The target is subunit IIAB of the mannose-specific PTS transporter from Gammaproteobacteria, possibly just one domain of it.

Target sequence: MIGIIVVGHINFASGLRSAVEAIAGEQSCVEYIDFIPGMSTEQLEIHIRQAVEKCQTGEGVLVFTDVAGGSPCNRATAVMSDYSDMRVITGSNLPMIANACLERDATNLDELASLIVELGHHSIGLIDINNFVTEDKPNDMNDGL

Starting minibinder, 70 residues: SLEEEIRRRLERLRELARELGDSPEVRGIVERMERRFERFVPRNPDAQTALKQALDVRIARFERRLERAR

Structure prediction before any mutation:
Amino acid sequence: MIGIIVVGHINFASGLRSAVEAIAGEQSCVEYIDFIPGMSTEQLEIHIRQAVEKCQTGEGVLVFTDVAGGSPCNRATAVMSDYSDMRVITGSNLPMIANACLERDATNLDELASLIVELGHHSIGLIDINNFVTEDKPNDMNDGL
Amino acid sequence: SLEEEIRRRLERLRELARELGDSPEVRGIVERMERRFERFVPRNPDAQTALKQALDVRIARFERRLERAR
């Protein structure tokens, strides 16, 4: 089973945990790290290393971070340089993490990472109300109420 | 319905898998998507949405592989 780590600013990781569990059910080998006020970036790196060791099963670890160039991403990248079987994804959203939990048990680390990045891009979009409601419906839906 | 949308996507994925030659890898992907449908879809609307998203990506990948093989 590929290990999963979610790390981000403040309650990014803990906030997503409850939503991921609603979609995917209770999950083993998933660790959540909040980068909170008062935590140094060195402490954050230690927490990431501890999470890697905790959720490594021999099939590698996939890390999800909130924003590129943020401390969670930078420290996860630093940890990744010490592990051949660790990959880091940034710009993470709920569909990516939930689907990683559901797809990871019959794939390898690189294939999972590739799939989830593509799924992340696919999951982002501007909703066009005309495509959603334009199948010969009248204009009475424009009240915005 | 979302369940009907998922069934159509599963049927499409199976069709594409046959066109790709049903290698162990391709067959394994189809079987995983079918197992997710049977285990989770009737019980959880959010799991249905997640499965549809995964199917859309898997279908797109199979379509690209077929296009490259031509």

The site is largely helical, with the target's L102, L115 and L119 lying among the polar N99 and the acidic E103 and E118. The binder's third helix sets V57 against target L115 and L119, while its R58 pairs with E103 and its R61 and R64 with E118. From the second helix, binder R36 reaches target N99, L102 and E103. Edited positions always belong to the binder. All structures and effects on binding here are computed estimates, untested by experiment.

## Variant 1: position 46

The edit is D to N at position 46, early in the third helix, where the aspartate only grazes target I23. Of the starting sequence and this variant, the variant is predicted to bind better. N46 lies against target A22 and I23 and hydrogen-bonds to the A22 backbone. An amide can donate to a backbone carbonyl where a carboxylate cannot, which probably explains the gain. This becomes the parent sequence.

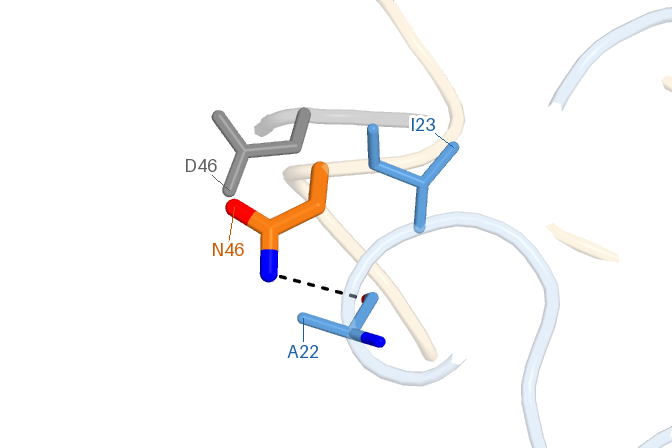
D to N at position 46 beside target A22 and I23, with the old side chain gray, the new one orange and the target's residues blue. Dashes in these pictures mark polar contacts in a single prediction; the text counts only contacts that most of the models share.

## Variant 2: positions 32, 50 and 54

This variant combines R to P at position 32, A to L at position 50 and A to E at position 54. R32 contacts target A106, the A50 backbone hydrogen-bonds to target N99, and A54 brushes target N99, E103 and L119. Predicted affinity is severely compromised, and the parent sequence stays.

L50 meets target I23, P95 and N99 without the backbone hydrogen bond, and E54 brings its negative charge up to target E103. P32 still touches target A106, but proline tends to disrupt a helix. Any of these could contribute.

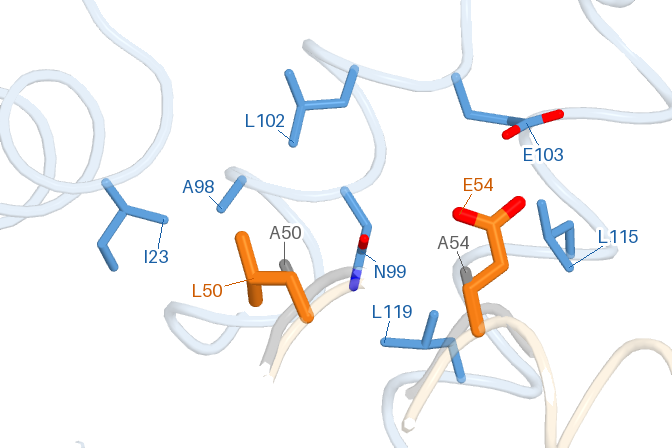
A to L at position 50 and A to E at position 54, with target I23, N99, E103 and L119.

## Variant 3: position 39

Here the edit is R to L at position 39, a second-helix residue with no persistent target contact. Modelled binding holds steady against the parent sequence, which is retained. Leucine finds no lasting partner either, so the interface presumably has little to gain or lose.

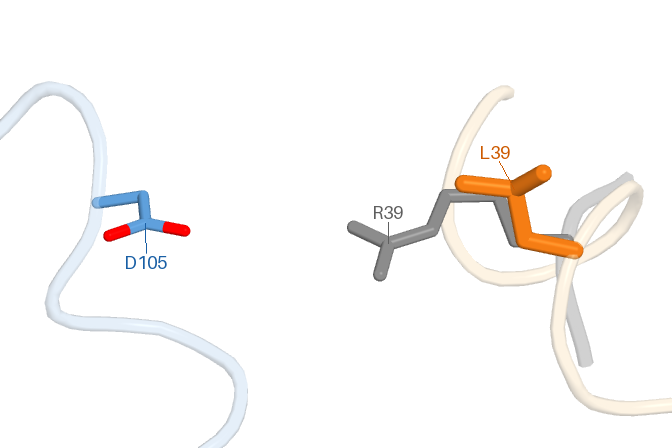
R to L at position 39, shown with target D105.

## Variant 4: position 39

The same unengaged arginine undergoes R to K at position 39. This is expected to leave the complex about as strong as before, and it is not carried forward. Lysine also stays free of the target, and its similar showing to leucine suggests that charge matters little here.

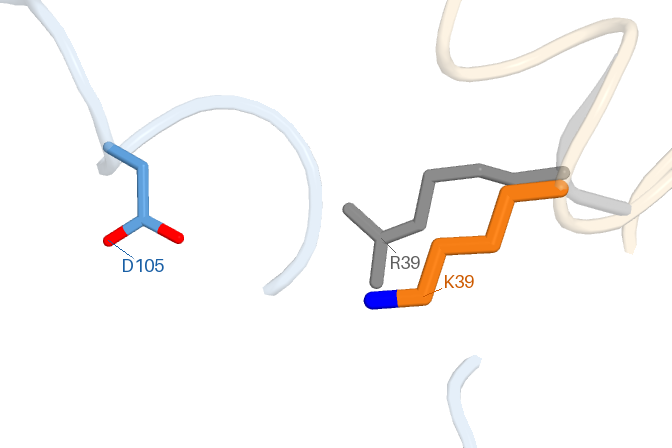
R to K at position 39, shown with target D105.

## Variant 5: position 64

R to H at position 64 replaces a third-helix arginine that forms a salt bridge with target E118. Predicted binding is impaired, so the parent sequence keeps R64. H64 makes no sustained contact, and binder D56 also comes away from target H122. Histidine is probably too short, and too seldom charged, to pair with the glutamate.

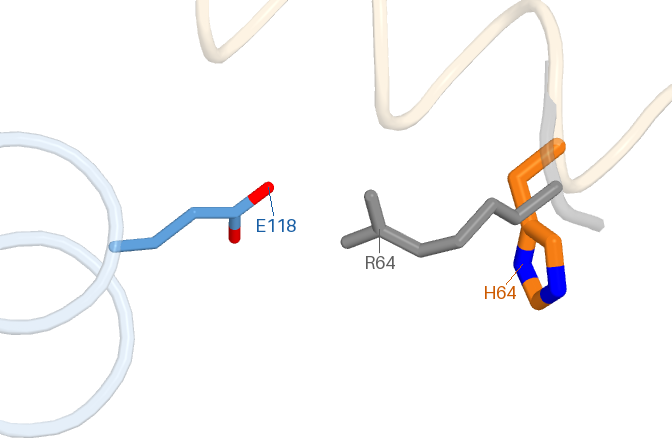
R to H at position 64, shown with target E118.

## Variant 6: positions 36, 44 and 64

The edits are R to V at position 36, N to R at position 44 and R to A at position 64. R36 engages target N99, L102 and E103, the loop residue N44 hydrogen-bonds to the target backbone at A22 and I23, and R64 pairs with target E118. Between parent sequence and variant, the prediction favors the parent, which stays.

V36 only skims target L102 and A106, and A64 is disengaged. R44 bonds to the target backbone at E21 and I23 and rests on A24. Other contacts come and go, including a new salt bridge from binder R39 to target D105. Losing the bridges to target E103 and E118 is a plausible cost, though the edits cannot be separated here.

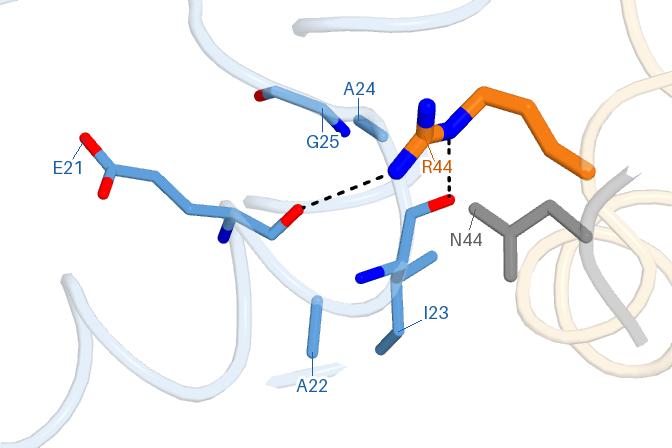
N to R at position 44 beside target E21 through G25.

## Variant 7: position 53

Q to I at position 53 changes a third-helix residue that lies against target P95 and L119 and hydrogen-bonds to N99. Computed affinity improves, and the variant becomes the parent sequence. I53 keeps target P95 and L119 and adds S123. The hydrogen bond goes, as does that from binder R32 to target A106, so a nonpolar side chain seems to suit this greasy patch well enough to outweigh them.

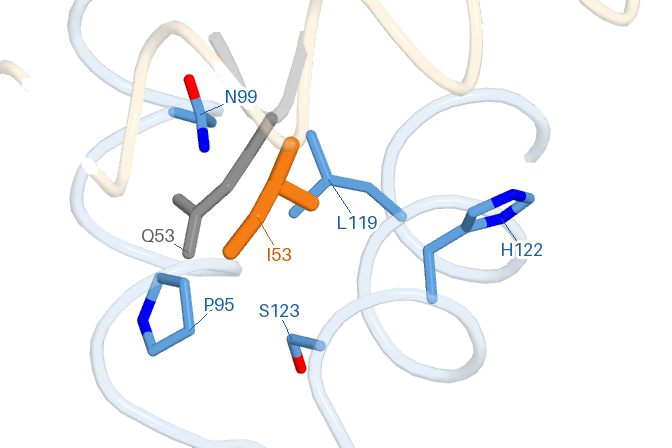
Q to I at position 53 among target P95, N99, L119, H122 and S123.

## Variant 8: positions 23, 33 and 40

This variant has S to D at position 23, M to Q at position 33 and F to H at position 40. Binder S23 sits in a loop without a target partner, M33 grazes target E103, and the loop residue F40 rests on target L102. Modelled binding deteriorates, and the edits are dropped.

D23 and Q33 change little locally, but H40 lets go of target L102. The binder shifts, and its R36 and A50 lose their hydrogen bonds to target N99. The phenylalanine may help seat the binder, although it is not tested alone.

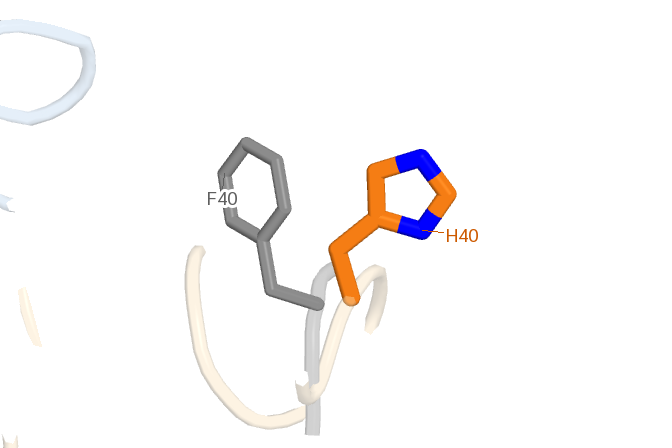
F to H at position 40, with the old binder laid onto the new pose.

## Variant 9: position 57

The edit is V to R at position 57, where the valine nestles among target L115, E118, L119 and H122. It is expected to weaken the complex greatly, and the parent sequence stands. The variant cannot be placed reliably on the target, so its contacts are unknown. Most likely a long, charged side chain does not fit the valine's space, even with a glutamate nearby.

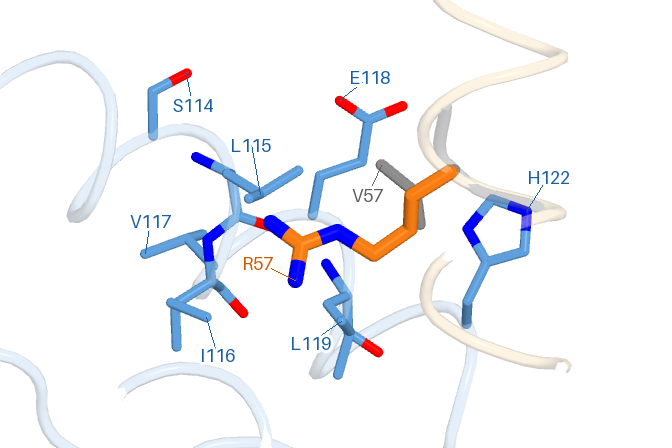
V to R at position 57, laid onto the parent's pose, with target L115, E118, L119 and H122.

## Variant 10: positions 33, 53 and 57

M to Y at position 33 and I to K at position 53 now accompany V to R at position 57. M33 lightly touches target E103, while I53 and V57 cover the surface around target L119. Predicted binding is badly impaired, and nothing is kept. Again no dependable arrangement emerges. R57 alone has a similar effect, so we learn little about the tyrosine or lysine.

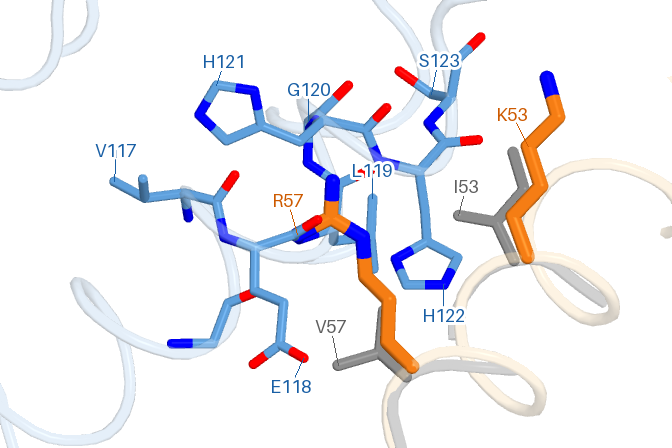
V to R at position 57 and I to K at position 53, laid onto the parent's pose, with target L115, E118, L119, H122 and S123.

## Variant 11: position 33

M to H at position 33 alters the second-helix methionine that just reaches target E103. Neither variant nor parent sequence is predicted to be the better binder, so the parent stays. H33 does hydrogen-bond to target E103, but perhaps that only repays the cost of displacing water.

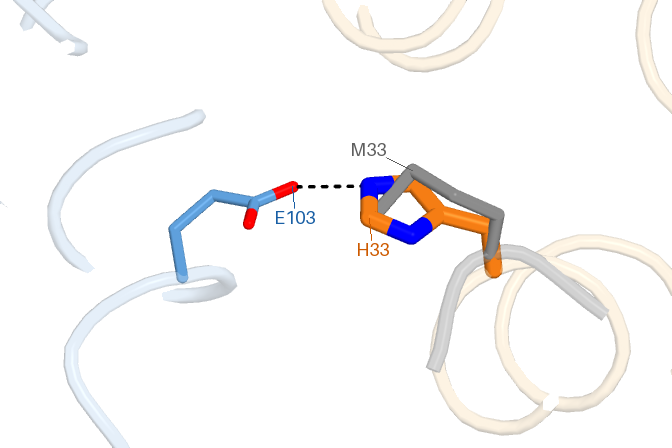
M to H at position 33 beside target E103.

## Variant 12: position 58

R to L at position 58 replaces a third-helix arginine that pairs with target E103 and leans on L115. Computed affinity falls sharply, and R58 is retained. Leucine cannot form the salt bridge and scarcely reaches target L115. The position appears to need arginine's length, its charge, or both.

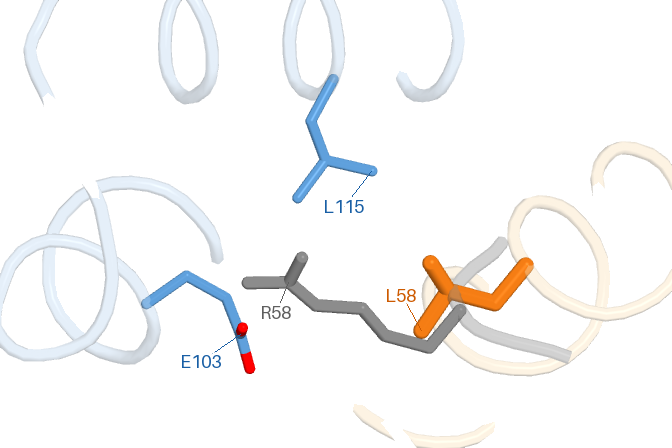
R to L at position 58 with target E103 and L115.

## Variant 13: position 54

The edit is A to M at position 54, where alanine makes only glancing contact with target N99 and L119. Modelled binding improves, making this the parent sequence. M54 lies across target N99, E103, L115 and L119. Elsewhere, binder R32 gains a salt bridge to target D105, while binder N44 and R61 give up hydrogen bonds to the target backbone. Methionine probably fills space that alanine leaves open, without the charge that glutamate brings here in variant 2.

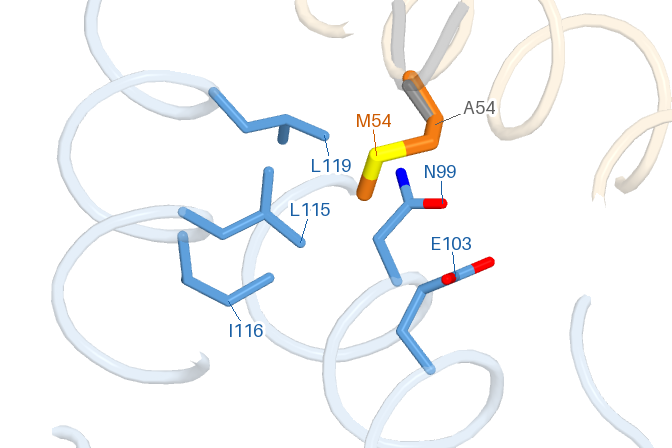
A to M at position 54 among target N99, E103, L115, I116 and L119.

## Variant 14: position 61

R to Y at position 61 changes a third-helix residue that hydrogen-bonds to target S114, lies along L115 and forms a salt bridge with E118. The complex is expected to be much weaker, so the parent sequence is unchanged. Y61 holds on to none of these partners. A rigid, neutral ring seems unable to replace a flexible chain with a charged tip.

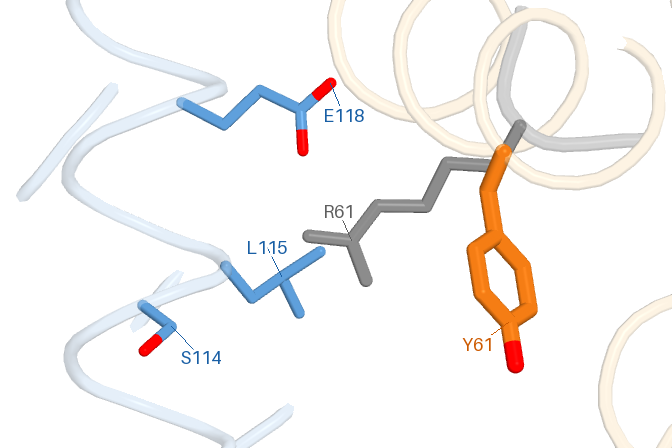
R to Y at position 61 with target S114, L115 and E118.

## Variant 15: positions 32, 40 and 64

The edits are R to S at position 32, F to P at position 40 and R to Q at position 64. R32 now contacts target L102, E103, D105 and A106, F40 rests on target L102, and R64 pairs with target E118. Predicted binding is heavily impaired, and the parent sequence stays.

The modelled placement is too uncertain to show new contacts. Variants 5 and 8 cast suspicion on positions 64 and 40, but the loss cannot be assigned to any single edit.

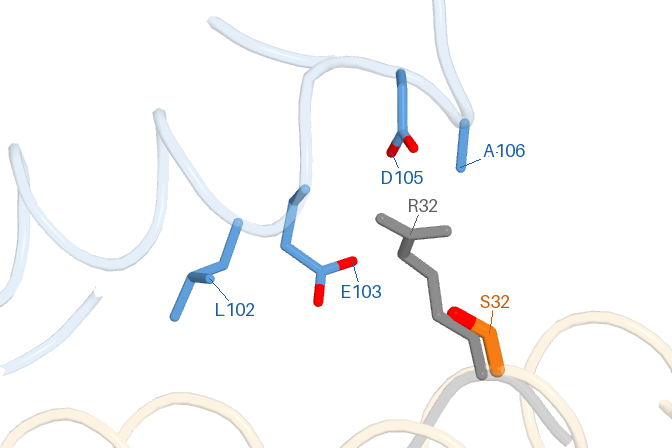
R to S at position 32, laid onto the parent's pose, with target L102, E103, D105 and A106.

## Variant 16: positions 32, 45 and 46

This variant joins R to H at position 32, P to R at position 45 and N to G at position 46. R32 bridges to target E103 and D105 and contacts L102 and A106. At the start of the third helix, P45 has no regular partner and N46 touches target I23. Of the two sequences, the variant is the better predicted binder, and it becomes the parent sequence.

H32 gives up the salt bridges but hydrogen-bonds to target E103 and the L102 backbone, still resting on A106. R45 pairs with target D143, and G46 makes a backbone-to-backbone hydrogen bond with target L145. Binder R61 also gains a salt bridge to target E111. Engaging the target's acidic C-terminal tail is an attractive explanation, but no edit is isolated, and such a tail may be mobile.

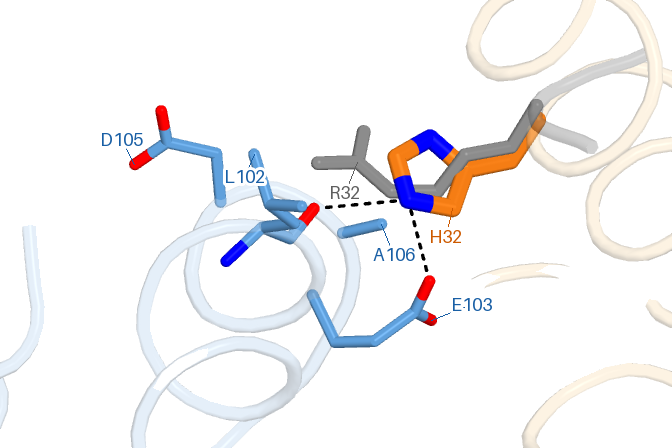
R to H at position 32 with target L102, E103, D105 and A106.

## Variant 17: position 5

E to D at position 5 shortens a first-helix glutamate that lies near the like-charged target D136. Predicted affinity is essentially unaltered, and the parent sequence keeps E5. D5 sits near target E135 and D136, so any repulsion presumably persists.

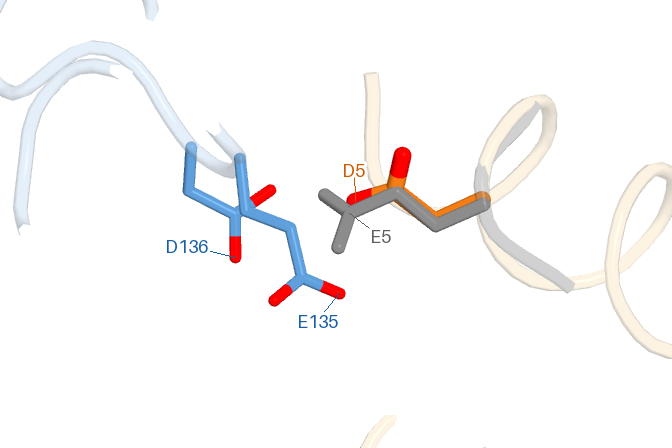
E to D at position 5 near target E135 and D136.

## The resulting design

The best design is variant 16, with a confidently modelled interface and far better predicted binding than the start. It carries H32, R45, G46, I53 and M54, the glycine having replaced the earlier N46.

Final sequence: SLEEEIRRRLERLRELARELGDSPEVRGIVEHMERRFERFVPRNRGAQTALKIMLDVRIARFERRLERAR

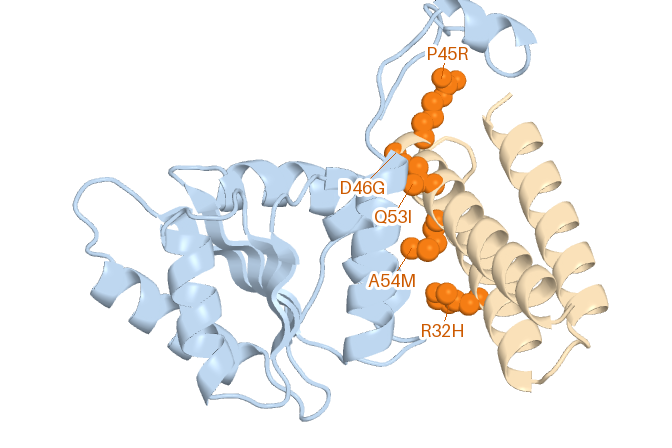
The whole final complex, with the target pale blue, the binder pale orange and the side chains that differ from the start as orange spheres.

## What this target wants

The predictions favor a third helix with a nonpolar center: binder I53, M54 and V57 covering the target surface around L115 and L119. Around it they favor long, positive side chains, with binder R58 meeting target E103 and binder R61 and R64 meeting target E118. Single edits support each of these positions.

The evidence is less direct for binder R36 and F40 on target L102, a small residue at position 50 with its backbone bonded to target N99, and the combination of H32, R45 and G46, since these change only in groups. Positions 5, 33 and 39 are indifferent to the single edits tried.

The models argue against arginine at position 57 and against trading the arginines at 58, 61 and 64 for neutral residues. More tentatively, they disfavor an acid at position 54 beside target E103, or a proline within the second helix.